# Designing an antibody Fv against a bacterial ribosomal subunit interface protein

The target was a bacterial ribosomal subunit interface protein: MDIRIQSLKFDADTKLITFIEKKLAKLPKYYDEIRSIEVNLSLLPDFENKKVQFKIFIPGNDLVVERHSSRFEDAVIDCISVLKDLLVKVKEKKREI

The starting Fv, with VH and VL each numbered sequentially, was: VH: DVQLQESGPGLVKPSQSLSLTCTVTGYSITRHGTFNWIRQFPGNKLEWMGYINYVGITIYNPSLKSRISITRDTSKNQFFLQLNSVTTEDTATYYCAIITSYGGYWGQGTLVTVSA VL: DIVLTQSPTIMSVSPGEKVTLTCSASSSVDSYDFYWYQQKPGSSPKVWIYSASNLASGVPARFSGSGSGTSYSLTISSMEAEDAASYFCLQGDDRPYTFGGGTKLELK

A model of the two together, with the target as the first chain:
Amino acid sequence: MDIRIQSLKFDADTKLITFIEKKLAKLPKYYDEIRSIEVNLSLLPDFENKKVQFKIFIPGNDLVVERHSSRFEDAVIDCISVLKDLLVKVKEKKREI
Amino acid sequence: DVQLQESGPGLVKPSQSLSLTCTVTGYSITRHGTFNWIRQFPGNKLEWMGYINYVGITIYNPSLKSRISITRDTSKNQFFLQLNSVTTEDTATYYCAIITSYGGYWGQGTLVTVSA
Amino acid sequence: DIVLTQSPTIMSVSPGEKVTLTCSASSSVDSYDFYWYQQKPGSSPKVWIYSASNLASGVPARFSGSGSGTSYSLTISSMEAEDAASYFCLQGDDRPYTFGGGTKLELK
């Protein structure tokens, strides 16, 4: 499983990168055919301006989840929560065939 | 000032369905977190039954998956439990709860007795 | 399913004593998704510690939490009468979410 974390126009804190990697390491428990994950960190021009986007590349599907918050960690948590549940539903749909 | 309130019948007959409502004030069920049903049996054992998350995806305890349904009404800021084909082993105090990364909030619970 | 084991089931402690409650997991739990709850008789559980080590709002500073992986603890530096309650651990890392069996903490 390939993970690429990118920050647009700023340098992400090492603690933030480690936090994201730790959260992503658990995703294969929910679906074991994840090919790669792309994480895009950016700053919006307004209040609650920390944006995180996850792209999850799986066979036959690409999942995209994004949130913004006053802190990157909060946006990451919200995204991961939804990704876990989406992956469970993708796995369940495949097993119905 | 977050408040959760369970409501519904306190007595249900075997083989029927148990239906409960959680009314949430001071917290939006569409913004953040998971909206859970948890029950506590006589003897104090706690069992997580399932949740509906803030985008409307449901996840259930596999032990209940054939009998449980969790739904929501976002306009009323409410979420619901339905448990089908109940037996006396489903007698418990039922809680609704919000679980977040920063803590959580629980209702006061409602006792549901399954008896003939 | 991740099984959480709390031992002992009942613990009696004198006022002012240090208390350590433990919770063991059958497999590794992300400490970020590990919780402690306090429940007094007739009341619902209340979140006491979240993310293994963070005190919930209103929790006295004499409480602390620690641990990672398969071993977690809740510590009270000096037991007070109001601390007598049942304490439950919860993991929210893996589905289904699971609770420990609880430890009833009594004042001697």
């Amino acid at each position: 499983m390939d993970i690429r974390i990118q920050s647009l126009k700023f340098d992400a804190d090492t603690k933030l990168i480690t936090f994201i990697e730790k959260k992503l390491a658990k995703l294969p428990k929910y679906y074991d055919e994840i090919r790669s994950i792309e994480v895009n960190l950016s700053l919006l021009p307004d209040f609650e301006n920390k944006k995180v986007q996850f792209k999850i590349f799986i066979p036959g599907n690409d999942l995209v989840v994004e949130r913004h918050s006053s802190r990157f960690e909060d946006a990451v948590i919200d995204c991961i929560s939804v990704l876990k549940d989406l992956l469970v539903k993708v796995k369940e749909k495949k097993r119905e065939i | 000032d977050v408040q959760l309130q369970e409501s519904g019948p306190g007595l249900v007959k075997p083989s029927q369905s148990l239906s409960l409502t959680c009314t949430v004030t001071g917290y939006s069920i569409t913004r953040h977190g998971t909206f859970n049903w948890i029950r506590q049996f006589p003897g104090n054992k706690l069992e997580w039954m399932g949740y509906i998350n803030y985008v409307g995806i449901t996840i259930y305890n596999p032990s209940l998956k054939s009998r449980i349904s969790i739904t929501r009404d976002t306009s009323k800021n409410q979420f619901f439990l339905q448990l089908n084909s109940v037996t006396t082993e489903d007698t418990a105090t039922y809680y609704c709860a919000i679980i977040t990364s920063y803590g959580g909030y629980w209702g006061q619970g409602t006792l549901v007795t399954v008896s003939a | 399913d991740i099984v959480l084991t709390q031992s002992p089931t009942i613990m009696s402690v004198s006022p002012g004593e240090k208390v350590t409650l433990t919770c063991s997991a059958s497999s590794s739990v992300d400490s970020y998704d590990f919780y402690w709850y306090q429940q007094k008789p007739g009341s619902s559980p209340k979140v006491w510690i979240y993310s293994a080590s963070n005190l919930a709002s209103g929790v006295p500073a004499r409480f602390s939490g620690s641990g990672s992986g398969t071993s977690y603890s809740l510590t009270i530096s000096s037991m007070e009468a109001e601390d007598a309650a049942s304490y439950f651990c919860l993991q929210g890392d893996d589905r289904p979410y699971t609770f420990g069996g609880g430890t009833k903490l009594e004042l001697k």

All structures here were predicted, and every verdict on binding was computed from them rather than measured.

## CDR-H3 and the loops on either side

The first design combined VH Y102D, in CDR-H3, with VL Y32T, in CDR-L1, and was predicted to improve binding. VH Y102 had hydrogen-bonded to target D74, while the aspartate made no lasting contact. VL Y32 had rested against target K23, and the smaller threonine formed a hydrogen bond with it. Elsewhere, VL D93 gained a salt bridge and a backbone hydrogen bond to target K84. These polar contacts may have outweighed the loss at target D74, though neither replacement could be credited alone. The pair became the incumbent, the best design so far and the basis for further replacements.

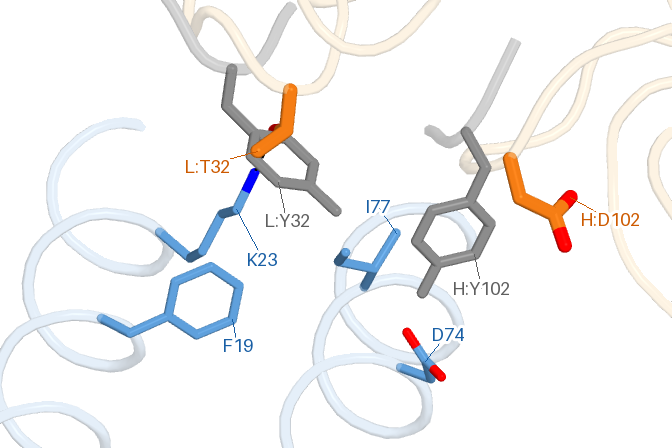
VL Y32T and VH Y102D near target K23 and D74, with old side chains in gray, new ones in orange and target residues in blue. Dashes in these pictures mark polar contacts in a single prediction; a bond that most other predictions lack is treated as absent in the text.

Adding VH Y54N, in CDR-H2, and VH S101W, in CDR-H3, was predicted to improve binding over the incumbent. VH Y54 had lain against target R67 and V82 and hydrogen-bonded to the backbone of target D78. Asparagine gave up the packing but still bonded to that aspartate. Where VH S101 had touched target I77, tryptophan covered target D74 as well. The surroundings adjusted too: VH T30 took over from VH R31 in bonding to target R67, and VL D93 lost its salt bridge to target K26. The broader cover at VH 101 plausibly helped, but its share was not isolated. Both replacements were carried forward.

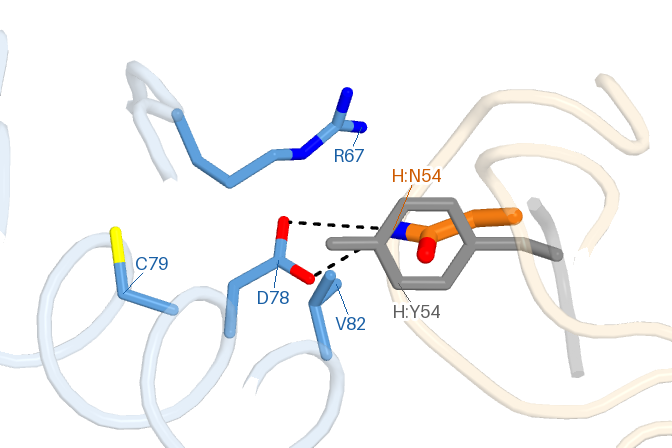
VH Y54N with target R67, D78 and V82.

Next came VH I59L, in CDR-H2, with VL D30G, in CDR-L1. Together they were predicted to impair binding severely. VH I59 had sat against target D85 and V88, and VL D30 had formed a salt bridge with target K26. Leucine branches differently from isoleucine, and glycine removes the charge while loosening the backbone. Either could have mattered, but the complex could not be modelled reliably enough to tell. The incumbent stayed.

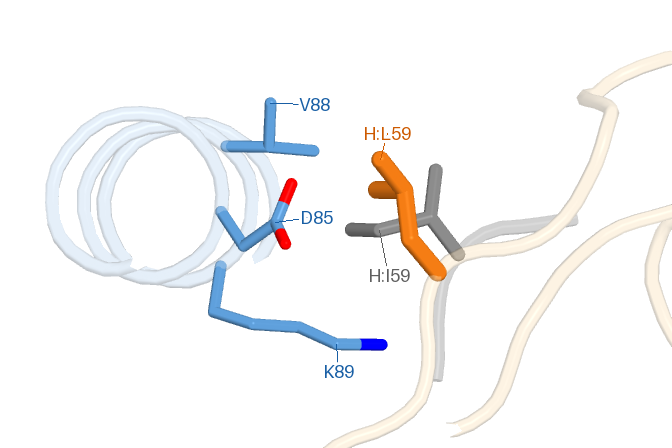
VH I59L, laid onto the earlier design's pose, with target D85, V88 and K89.

## Around target K84 and D85

For VL R95Y, alone in CDR-L3, the prediction was a large impairment of binding. The arginine had formed a salt bridge with target D85 while lying close to the like charge of target K84. Tyrosine would remove that repulsion, but also the bridge, and it would put a rigid ring among charged side chains. No dependable pose emerged, so this explanation remained an inference, and the design was dropped.

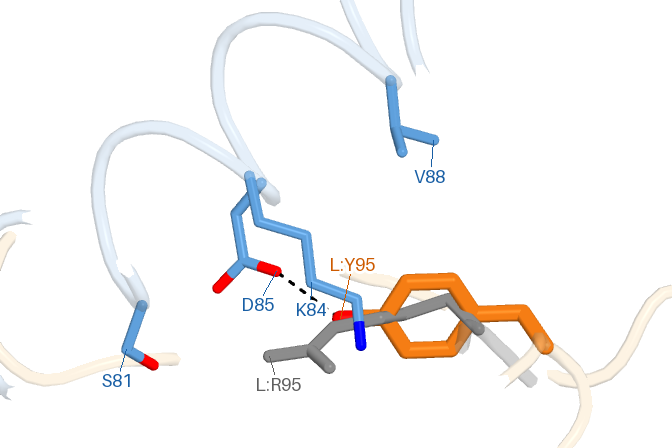
VL R95Y with target S81, K84, D85 and V88.

VL R95N was also predicted to impair binding greatly. The short, neutral asparagine held no persistent contact with the target, so the bridge to target D85 was gone. VL D33 lost its salt bridge to target K84, and hydrogen bonds from VL S28 to target K29 and from VL D93 to target Y30 disappeared. With both a large and a small neutral side chain faring poorly, the attraction to target D85 appeared to be worth more than relief from the neighbouring lysine. The arginine was retained.

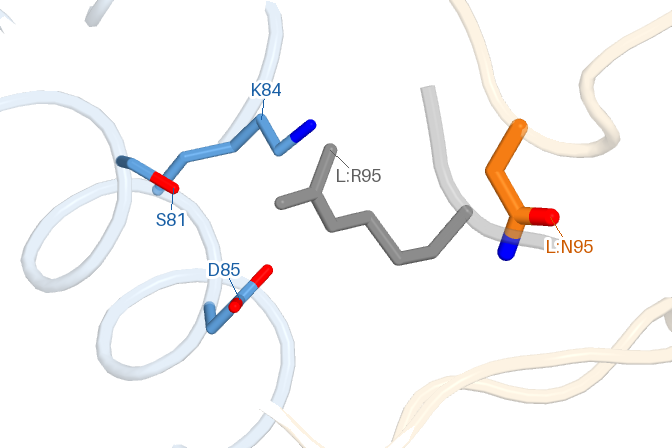
VL R95N with target S81, K84 and D85.

Pairing VH R31T, in CDR-H1, with VH Y51F, in CDR-H2, gave a design predicted to impair binding sharply. VH R31 had only grazed target E48 and R67, whereas VH Y51 had both leaned on target D85 and hydrogen-bonded to it. The missing tyrosine hydroxyl was therefore the likelier cause, but with two replacements and no trustworthy pose, this design could not settle the matter. Neither was kept.

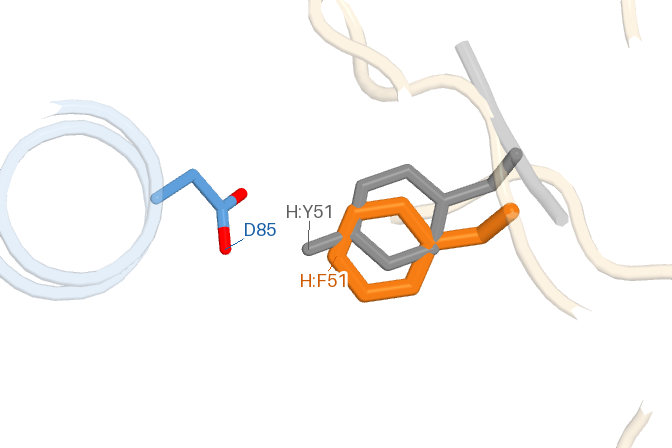
VH Y51F with target D85.

## The VL loops at target K23, K29 and Y30

VL T32Q was predicted to leave binding essentially unchanged. Threonine had hydrogen-bonded to target K23, and glutamine did the same. Each offers an oxygen to the lysine's amino group, and the flexibility of lysine probably accommodated the difference in length. The incumbent kept its threonine.

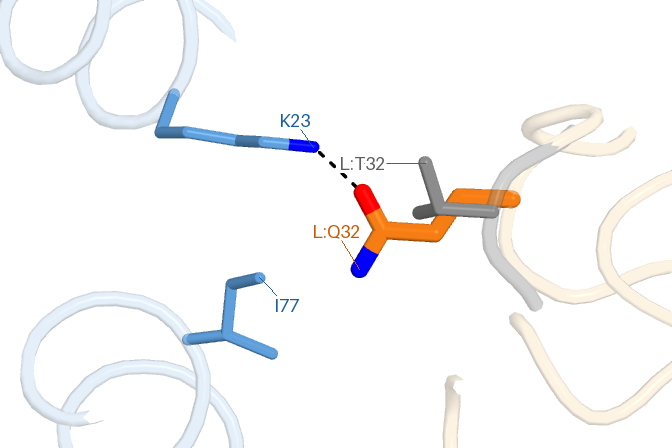
VL T32Q with target K23 and I77.

With VL D94N, in CDR-L3, predicted binding stayed about level. The aspartate had only brushed target Y30, and the asparagine made similarly faint contact with target K29 and Y30. In this pose the residue was peripheral, which may explain why removing its charge mattered so little. The replacement was not adopted.

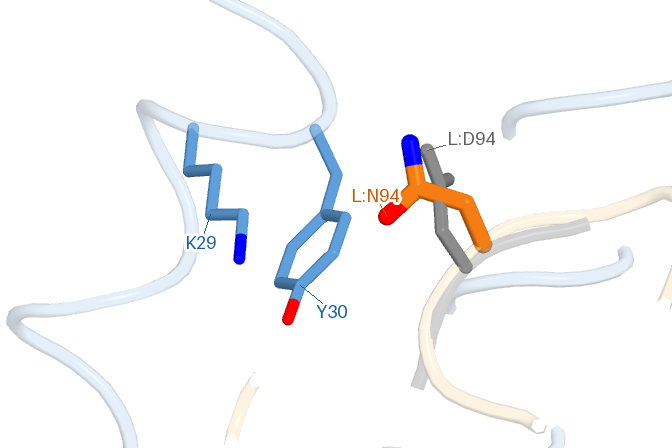
VL D94N with target K29 and Y30.

## CDR-H3 at target D74, I77 and D78

The single replacement VH W101R was predicted to improve binding. Tryptophan had covered target D74 and I77. Arginine preserved that packing, extended it to target D78, and formed salt bridges with target D74 and D78. These acids lie about a helical turn apart, and the inference was that arginine suited the whole patch: its hydrocarbon stem could lie along the isoleucine while its positive tip met the carboxylates.

The rest of the interface shifted in response. VH N54 lost its hydrogen bond to target D78, and VH T30 and V55 drew away from target R67. Meanwhile, VL S28 made a backbone hydrogen bond to target K26, and VL D93 regained its links to target K26 and Y30. This design became the incumbent.

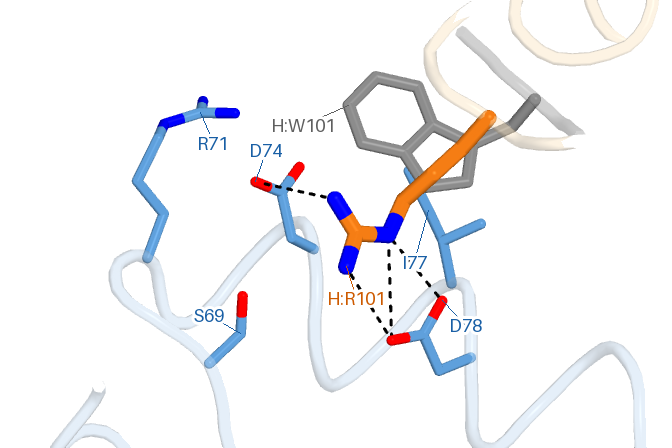
VH W101R with target D74, I77 and D78.

At the same position, VH R101Y was predicted to impair binding substantially. Tyrosine still lay against target D74 and I77 and donated a hydrogen bond to the former, but the salt bridges vanished. VH N54 recovered its bond to target D78, while VL D30 and D93 lost their bridges to target K23 and K26. Since arginine had outperformed both tryptophan and tyrosine, positive charge seemed to offer something here that aromatic bulk could not. Arginine stayed.

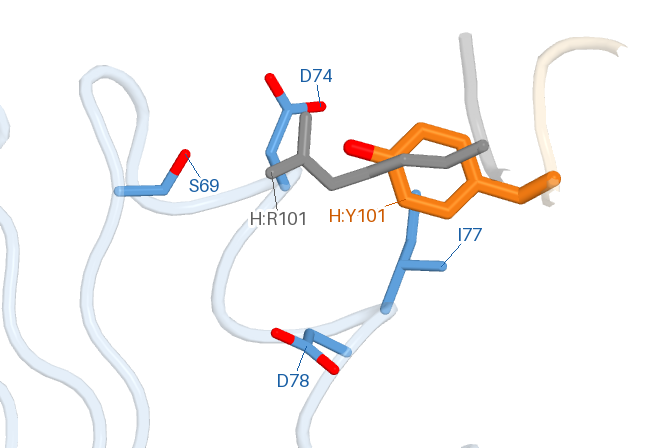
VH R101Y with target D74, I77 and D78.

## CDR-L3 and its neighbours

A design carrying VL S28D, in CDR-L1, and VL R95K was predicted to impair binding. VL S28 had made a backbone hydrogen bond to target K26, and the aspartate found no stable partner. Lysine at VL 95 preserved the salt bridge to target D85. VL D30 gained a bridge to target K26, but VL D93 lost its backbone bond to target K84. The setback was milder than with neutral residues at VL 95, consistent with a preference for positive charge. Whether lysine itself cost anything could not be separated from the other replacement, and both were discarded.

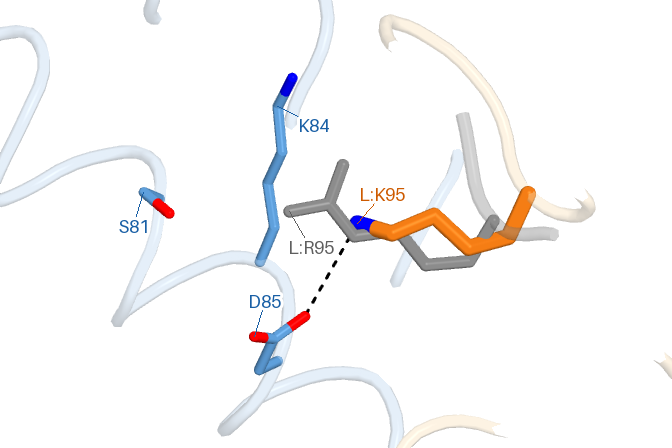
VL R95K with target S81, K84 and D85.

When VL D30P was combined with VL R95N, the pair was predicted to impair binding heavily. Proline gave up the salt bridge from VL D30 to target K23. Asparagine again lacked the bridge to target D85 and merely skimmed target E92. The Fv shifted on the target, and the disruption reached VH, where H32 lost its packing and R101 its salt bridge with target D78. VL R95N had already been damaging alone, so the proline's contribution was unclear. The incumbent held.

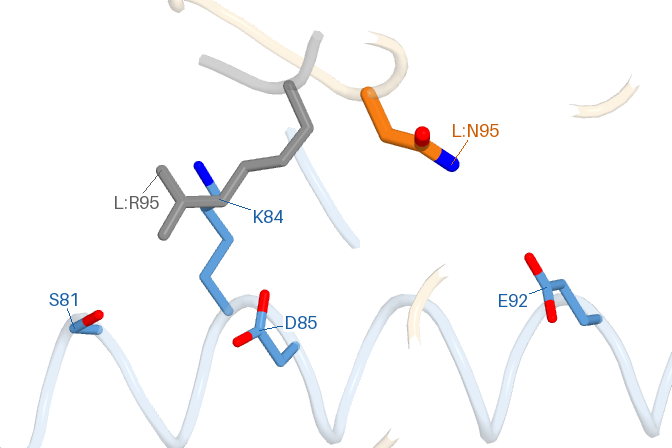
VL R95N with target S81, K84, D85 and E92.

VH I59N together with VL D93Y brought a steep predicted impairment of binding. At VH 59, packing against target D85 and V88 gave way to a hydrogen bond with target D85, and VL R95 lost its bridge to that same acid. VL D93 had formed salt bridges with target K26 and K84. Tyrosine kept the packing on the first and a backbone bond to the second, but lost the bridges and the backbone bond to target Y30. Losing either the nonpolar contact or the charge pairing could have accounted for the result. The pair was set aside.

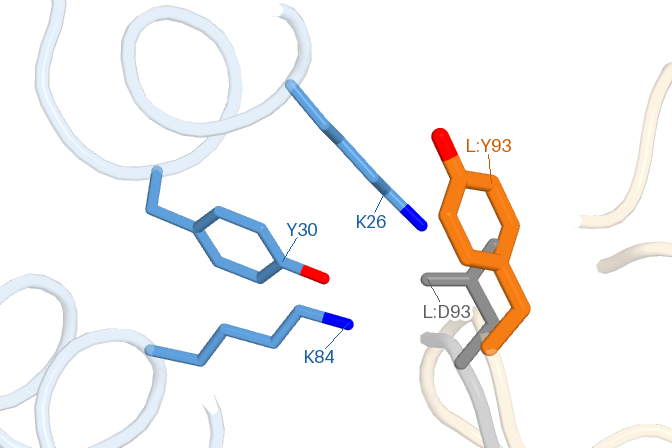
VL D93Y with target K26, Y30 and K84.

## CDR-H2 along target D85 to K89

VH V55N and VH I57F, introduced together, were predicted to impair binding by a wide margin. VH V55 had been in only slight contact with target R67 and V82, and asparagine added a hydrogen bond to target R67, on a strand. However, VH I57 had nestled against target D85, L86 and K89, whereas phenylalanine met only target L86. The framework residue VH K65 also lost its salt bridge to target E92. A flat ring may have fitted this helical surface less well than a branched chain, though it was not tested alone. Neither replacement was retained.

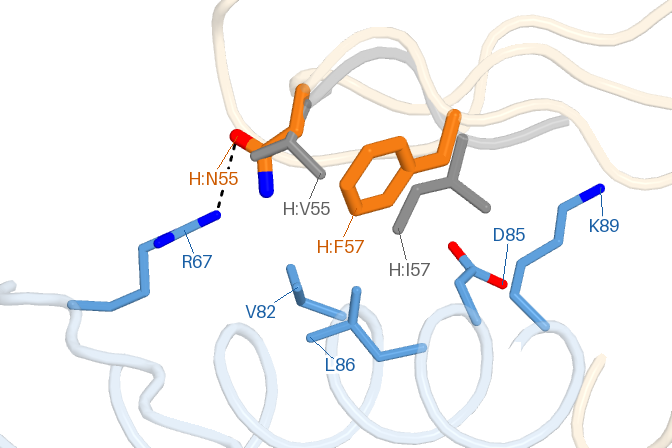
VH I57F and VH V55N with target R67, V82, D85, L86 and K89.

On its own, VH Y51F was predicted to impair binding severely. The ring still rested on target D85, but without the hydroxyl it could not hydrogen-bond to it. VL contacts rearranged, with VL D93 trading its bridge to target K26 for one to target K29, and VL D30 picking up target K26. Because only the hydroxyl had been removed, the result pointed to that hydrogen bond as an anchor. It also suggested that this replacement could explain the earlier setback alongside VH R31T. The tyrosine remained.

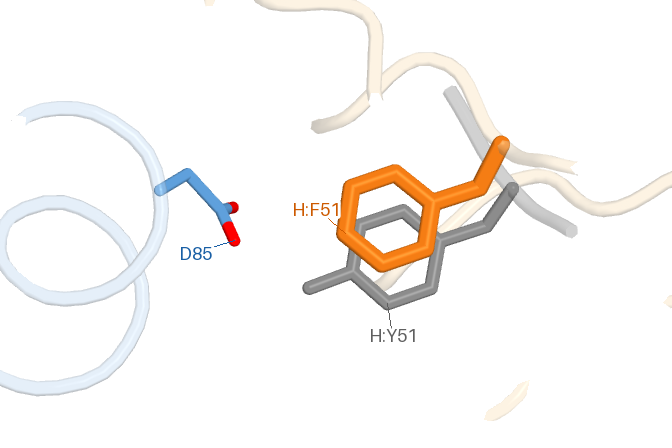
VH Y51F with target D85.

## What this target wants from a binder

The best design overall carried VH Y54N, VH S101R (by way of tryptophan), VH Y102D and VL Y32T. It had a confidently modelled interface and was predicted to improve binding greatly over the start.

Its sequence was: VH: DVQLQESGPGLVKPSQSLSLTCTVTGYSITRHGTFNWIRQFPGNKLEWMGYINNVGITIYNPSLKSRISITRDTSKNQFFLQLNSVTTEDTATYYCAIITRDGGYWGQGTLVTVSA VL: DIVLTQSPTIMSVSPGEKVTLTCSASSSVDSTDFYWYQQKPGSSPKVWIYSASNLASGVPARFSGSGSGTSYSLTISSMEAEDAASYFCLQGDDRPYTFGGGTKLELK

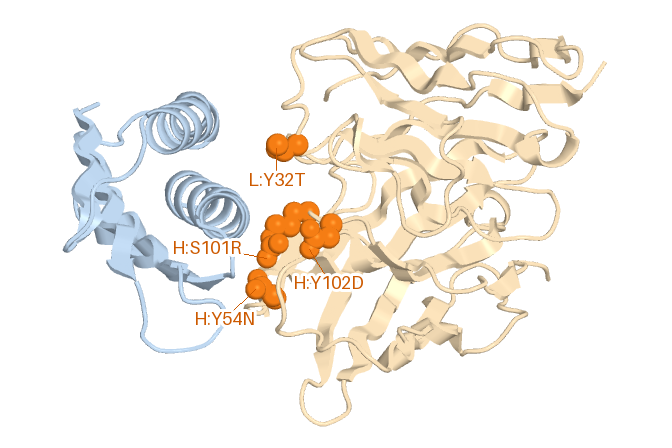
The whole final complex, with the target in pale blue, the binder in pale orange and side chains that differ from the start as orange spheres.

The predictions favored a binder that matched the charges along the target's helices, with the clearest evidence at the acids. Target D74 and D78, flanking I77, were best served by arginine at VH 101. Target D85 called for the tyrosine hydroxyl at VH 51 and a positive side chain at VL 95, with arginine the best supported. VH N53 added a hydrogen bond there.

Toward the target's lysines, the favored design presented acids: VL D30 to target K23, VL D33 to target K84, and VL D93 to target K26 and K84. Isoleucines at VH 57 and 59 covered the stretch from target D85 to K89, and VH K65 paired with target E92. Support for these choices was less direct, coming from modelled contacts and paired replacements. There was more freedom at VL 32, where threonine or glutamine served, and at VL 94, where asparagine was tolerated even though the aspartate reached target K29 and Y30 in the final model.

The predictions argued against neutralizing VL 95, removing the hydroxyl at VH 51 and substituting an aromatic ring for the arginine at VH 101. More tentatively, they discouraged reshaping the CDR-H2 isoleucines or giving up the acids at VL 30 and 93.